A protein surface that mixes greasy side chains, positive charges and backbone groups poses a chemical problem: whatever a binder covers loses its water and needs a suitable partner in return. Here the surface belongs to a sulfate transporter sequence from Mycolicibacterium poriferae, and the binder is a 63-residue miniprotein. All structures and binding effects below are computed predictions, not measurements.

Target: MTDQAAPDVVTIRSRIRQARPPQLEMSVYRRHNAVVLTVRGELDASNTVHLASRILPFASTRHDLVLDLSSMTFVAAGGIQLLMAMAVRFRNESCPWALVTGPQLARVLRLTPHAAALPAVATVTEGISLTAEAGRQSRHIHVAG

Starting binder: MKKISAKEYAKALLKEIDKLEKDPKYKGAQFVAVYNPDDDGNVKELHVYNEDGELIKVVKFKA

Each design mutates the best binder so far, called the reference, and is compared with it. The first reference is the starting binder, which has no reliably modelled position on the target.

Problem. What does P37I, in a binder loop, do?

Solution. Predicted affinity is essentially unchanged. Isoleucine offers a branched greasy side chain and a freer backbone than proline, but the binder still finds no dependable placement. The reference stays.

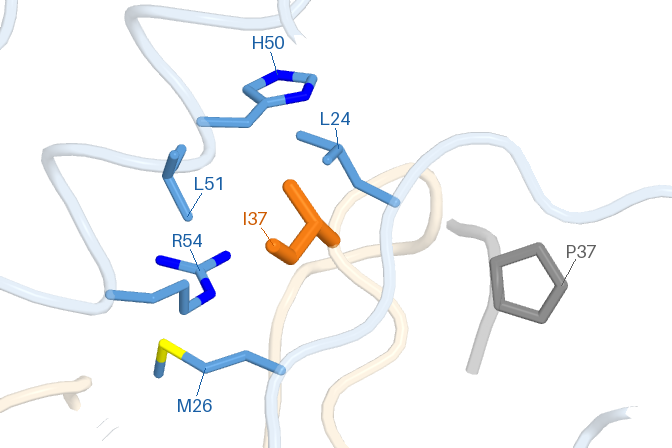
P37I with target Met26, His50 and Arg54; in close-ups the old side chain is gray, the new one orange and target residues blue. Each close-up shows one of several predicted models, with close polar atoms joined by dashes; the description keeps to bonds found in a majority of the models.

Problem. How does the binder's first helix respond to I17V with E21Q?

Solution. The modelled interaction gets much stronger, and this design becomes the reference. The previously unplaced binder now docks convincingly. Its Val17 rests against target Val28, while its Gln21 lies along target Tyr29 and Arg30 and hydrogen-bonds to the Arg30 backbone. A smaller greasy group may fit better, and an amide can donate a hydrogen bond where a carboxylate cannot, but neither mutation can be credited alone.

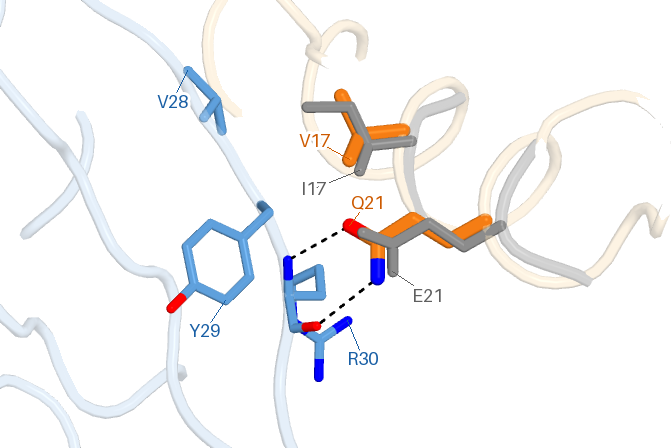
I17V and E21Q with target Val28, Tyr29 and Arg30.

Problem. What follows from D18W in the same helix?

Solution. Predicted affinity decreases sharply. Binder Asp18 only grazes target Arg30, whereas tryptophan lies against it. However, the binder shifts and its Asp40 leaves target His50. A small acid probably suits the arginine's surroundings better than a bulky neutral ring.

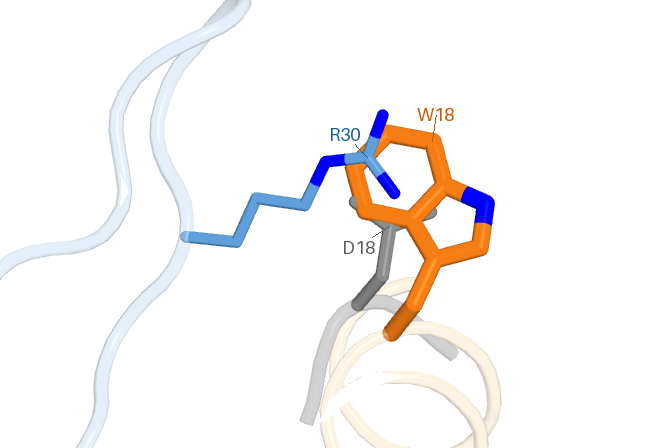
D18W with target Arg30.

Problem. How do F31L and Y35W, both in the binder's first strand, fare together?

Solution. The design underperforms badly in silico. Leu31 preserves the backbone hydrogen bond that Phe31 makes with target Val28. Trp35 still contacts target Met26 and Arg54 but lacks the hydrogen bond from Tyr35 to the Arg54 backbone. The binder moves, bringing its Val17 against target Arg30. Either mutation could be responsible.

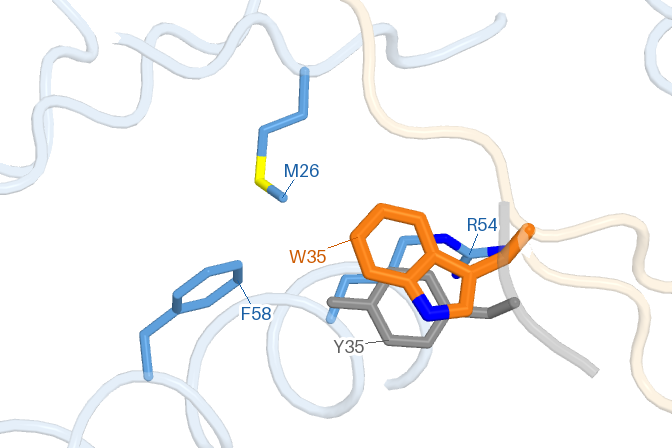
Y35W with target Met26, Arg54 and Phe58.

Problem. What if F31L is paired with Q30K?

Solution. The modelled interaction gets much weaker. Binder Gln30 merely brushes target Ser27; lysine leans on it and forms a salt bridge with target Glu25, but also approaches the like charge of target Arg40. Leu31 keeps its backbone bond as the binder shifts. Repulsion may contribute, though F31L is common to this loss and the previous one.

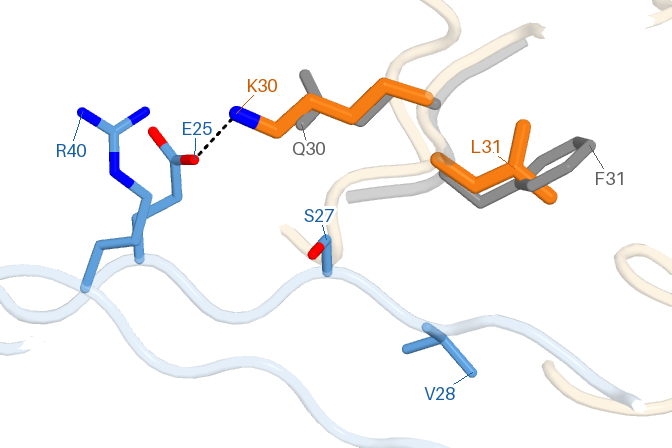
Q30K and F31L with target Glu25, Ser27, Val28 and Arg40.

Problem. What is the effect of the loop mutations D52N and E54F?

Solution. Predicted affinity holds about level, so neither is kept. Binder residue 52 has no lasting target contact in either form. Phe54 settles against target Ile16, which Glu54 hardly reaches. Elsewhere, binder Val17 gains target Tyr29 and binder Leu14 loses target His63, with no net benefit.

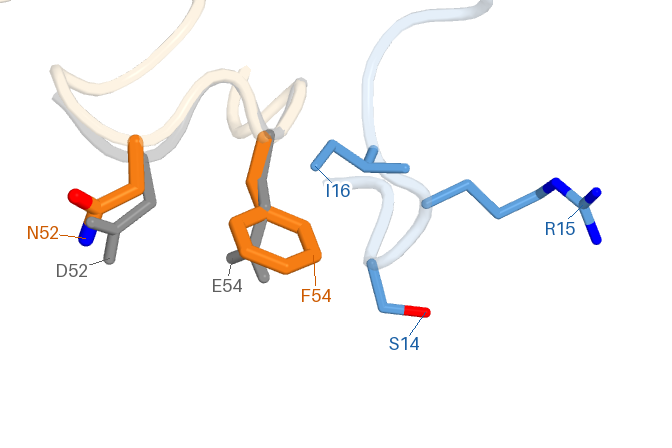
D52N and E54F with target Ser14, Arg15 and Ile16.

Problem. What happens with A10G in the binder's first helix?

Solution. Predicted affinity decreases steeply. Binder Ala10 nestles against target Pro57 and Phe58; with glycine, the binder can no longer be placed reliably. Removing the methyl group probably both empties a snug hydrophobic contact and loosens the helix.

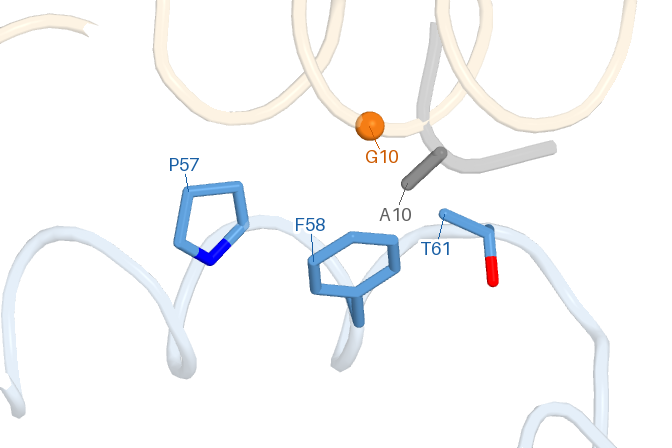
A10G with target Pro57, Phe58 and Thr61.

Problem. How does Q21W, further along that helix, compare?

Solution. It underperforms by a wide margin in silico. Binder Gln21 fits against target Tyr29 and Arg30 and bonds to the latter's backbone, but the tryptophan design has no convincing placement. The rigid ring probably cannot reproduce the reach of a slender amide.

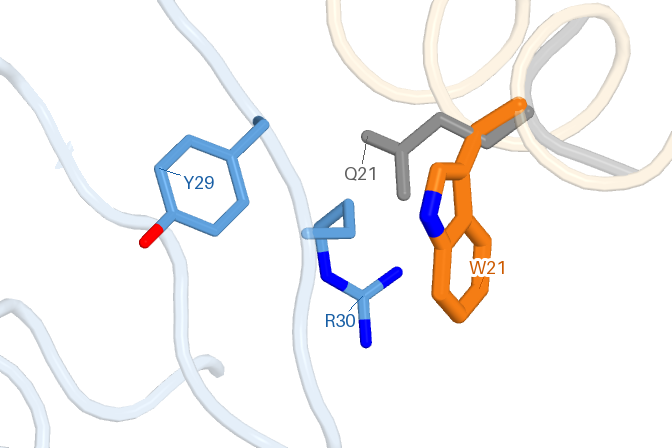
Q21W with target Tyr29 and Arg30.

Problem. What comes of Y35F in the first strand with D40P in the following loop?

Solution. The modelled interaction stays about as strong, and the reference stands. Phe35 retains the contacts with target Met26 and Arg54, without tyrosine's hydrogen bond. Pro40 only skims target His50 and Ser53, giving up the aspartate's hydrogen bond to His50 and salt bridge to Arg54. These polar links appear dispensable, unless proline compensates by stiffening the loop.

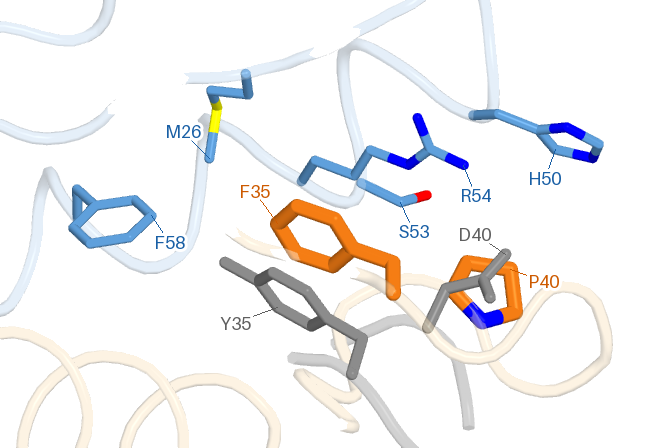
Y35F and D40P with target Met26, His50, Ser53 and Arg54.

Problem. What do F31E in the strand and E54L in a loop do?

Solution. Predicted affinity decreases greatly. Binder Phe31 pairs its backbone with target Val28 and binder Glu54 lightly touches target Ile16, but the mutant has no dependable docking position. Since phenylalanine is tolerated at 54 in an earlier pair, the charge at 31 is the likelier cause, though it is not isolated.

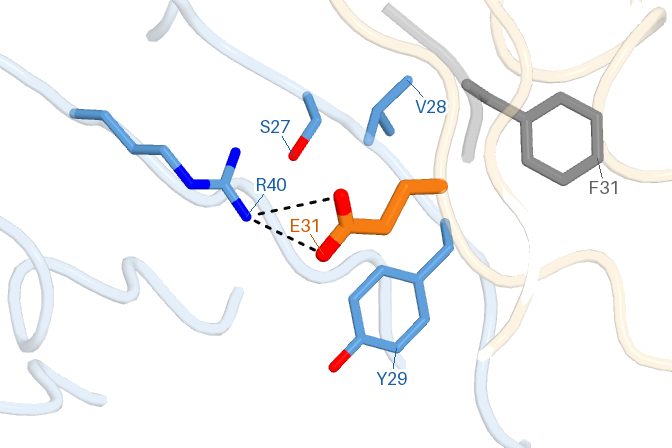
F31E with target Ser27, Val28, Tyr29 and Arg40.

Problem. How does Y35E on its own affect the design?

Solution. The modelled interaction gets weaker. Glu35 forms a salt bridge with target Arg54 but loses tyrosine's contact with target Met26 and its bond to the Arg54 backbone. The binder shifts: its Ala33 backbone bonds to target Arg54, and its Asp40 leaves target His50. The charge pair apparently cannot replace the ring's packing.

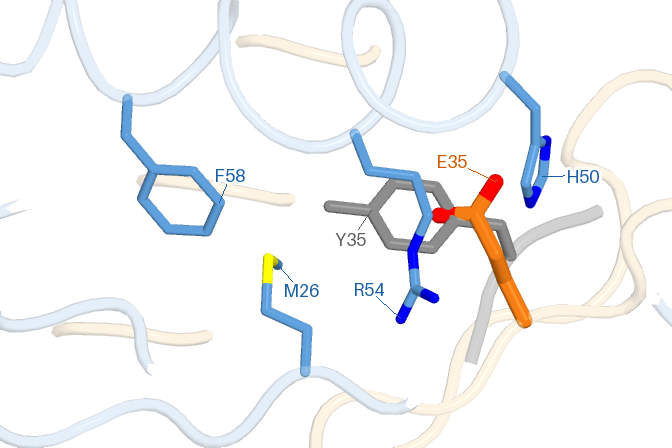
Y35E with target Met26, His50 and Arg54.

Problem. What results from Q30V in the strand with D52N in a loop?

Solution. The design performs on a par with the reference in silico and is not kept. Like glutamine, binder Val30 just grazes target Ser27, and residue 52 still has no steady partner. Neither side chain seems to contribute much in this arrangement.

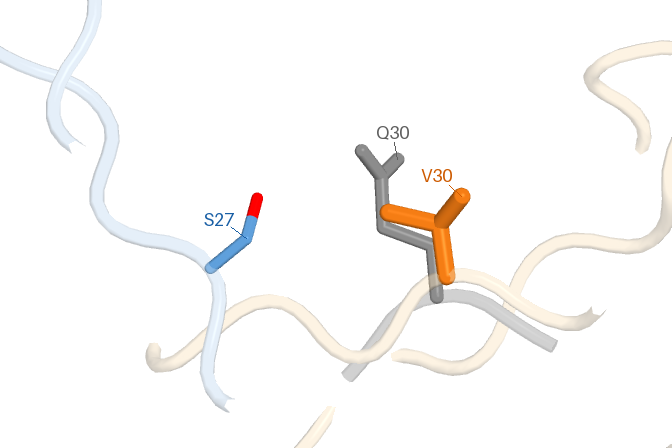
Q30V with target Ser27.

Problem. What does the loop mutation G41A do?

Solution. The design outperforms the reference in silico and replaces it. Binder Gly41 brushes target Ser53, whereas Ala41 has no steady target contact. Binder Asp40 now rests on that serine and binder Leu55 on target Arg15, while binder Leu14 loses target His63. The benefit is probably indirect, with alanine restricting a flexible loop.

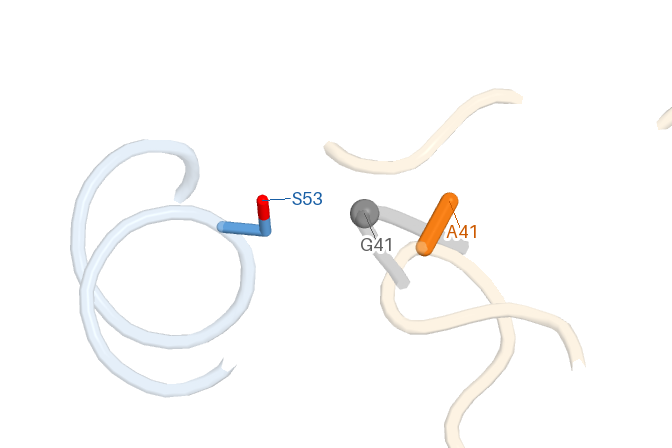
G41A with target Ser53.

Problem. How does Y49W in the binder's second strand fare?

Solution. Predicted affinity decreases. Binder Tyr49 lies against target Arg17, but tryptophan finds no lasting partner. The binder moves, and its Gln30 and Gly53 lose the hydrogen bonds they make to Arg17 in the current reference. Smaller gains elsewhere do not appear to compensate, suggesting that tyrosine helps organize the contacts around this arginine.

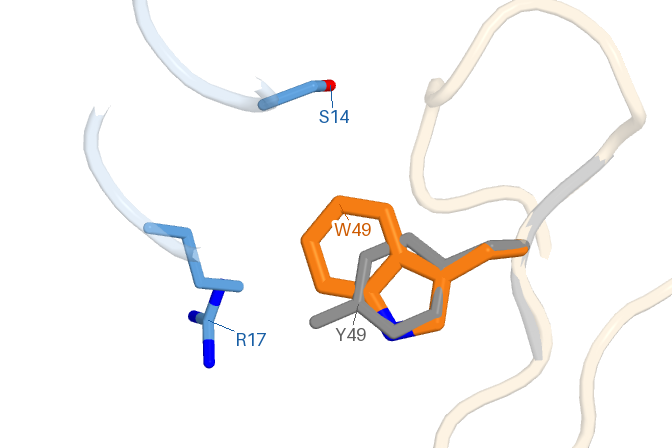
Y49W with target Ser14 and Arg17.

Problem. What about L13S in the first helix with Y49P in the second strand?

Solution. The modelled interaction gets far weaker. Binder Leu13 covers target Val28 and Phe58, while serine scarcely reaches Phe58. Pro49 loses tyrosine's contact with target Arg17, and the binder shifts. Lost hydrophobic packing and a strand distorted by proline are both plausible causes, and cannot be separated here.

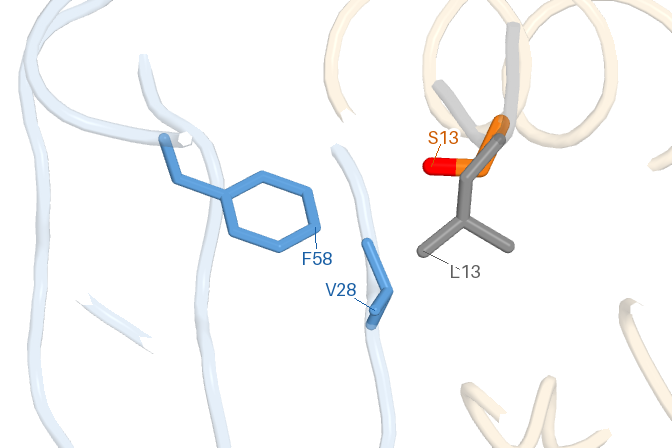
L13S with target Val28 and Phe58.

Problem. What does Y35N do in the first strand?

Solution. Predicted affinity decreases markedly. Asn35 still touches target Arg54 but, unlike tyrosine, misses target Met26. As with glutamate, the binder shifts, its Ala33 backbone bonds to target Arg54 and its Asp40 leaves target His50. Both results suggest that a ring spanning Met26 and Arg54 helps hold the binder in place.

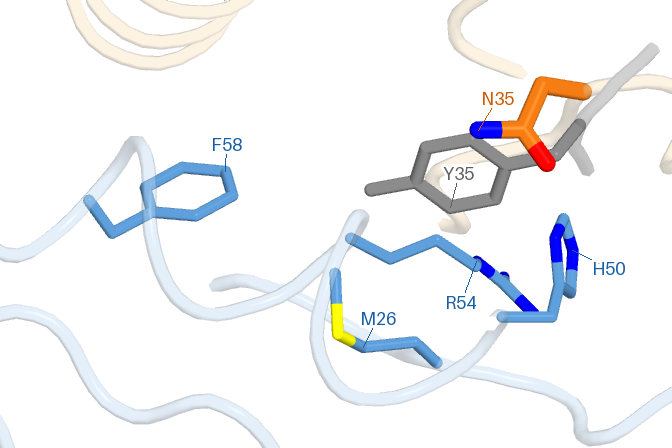
Y35N with target Met26, His50 and Arg54.

Problem. How do Q30K and A33M combine in that strand?

Solution. The design underperforms in silico. Met33 keeps alanine's backbone bond with target Met26 and adds packing against target Met26, Val28 and Phe58. Lys30 trades glutamine's bond to target Arg17 for contact with target Ser27, near positive Arg40. The binder shifts, its Val17 leaving target Val28 and its Tyr35 leaving target Met26. Crowding, repulsion or both may be responsible.

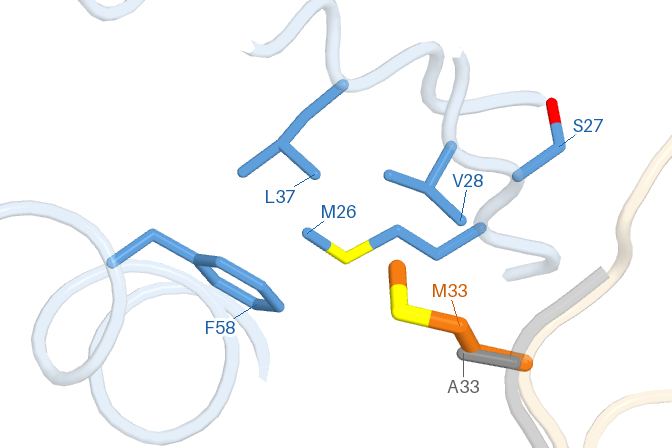
A33M with target Met26, Val28 and Phe58.

Problem. What does F31L do by itself?

Solution. The modelled interaction gets much weaker. Leu31 keeps the backbone bond to target Val28, yet the binder shifts and its Gln30, Tyr49 and Gly53 lose their links to target Arg17. The residue's own contacts do not explain this; the ring may support the binder's fold. F31L could therefore account for much of the loss in both earlier designs containing it.

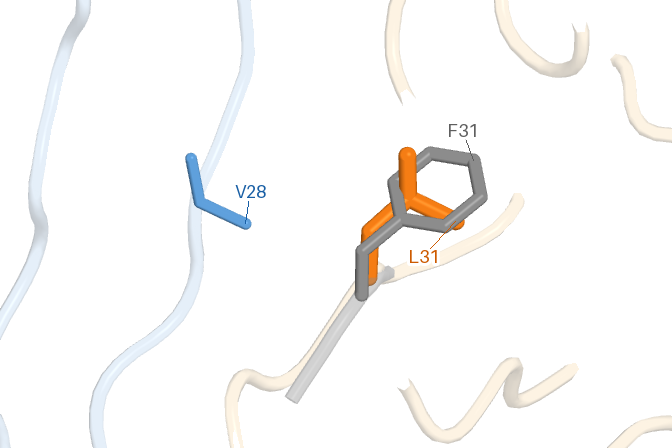
F31L with target Val28.

The best design overall carries I17V, E21Q and G41A. Its predicted affinity is far above the start's, and its interface is modelled with confidence.

Final binder: MKKISAKEYAKALLKEVDKLQKDPKYKGAQFVAVYNPDDDANVKELHVYNEDGELIKVVKFKA

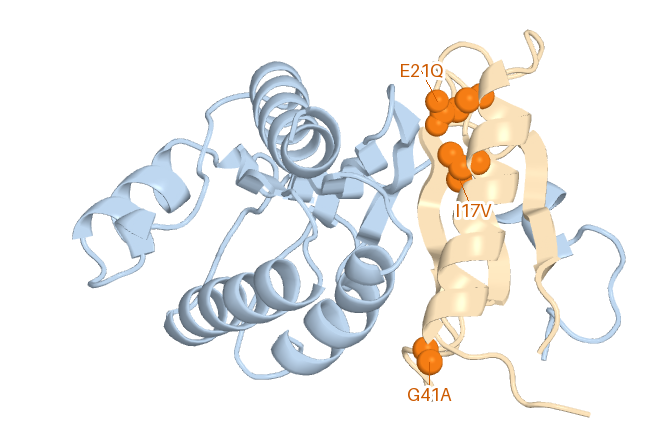
The final complex, with the target pale blue, the binder pale orange and side chains that differ from the start as orange spheres.

The predictions favor a helix that presents closely fitted hydrophobic side chains to the target: binder Ala10 against Pro57 and Phe58, Leu13 against Val28 and Phe58, and Val17 against Val28. Near target Arg30, they favor an acid at binder position 18, which forms a salt bridge in the final model, and glutamine at 21 to reach the backbone.

Alongside the helix, binder Phe31 and Ala33 pair their backbones with target Val28 and Met26. The predictions favor keeping phenylalanine at 31, a tyrosine or phenylalanine ring at 35 across target Met26 and Arg54, tyrosine at 49 against target Arg17, and alanine over glycine at 41. They disfavor glycine at 10, tryptophan at 18, 21 or 49, leucine at 31, and glutamate or asparagine at 35. On this target, a new salt bridge or greasy contact brings no predicted gain in the designs where the binder slides out of position.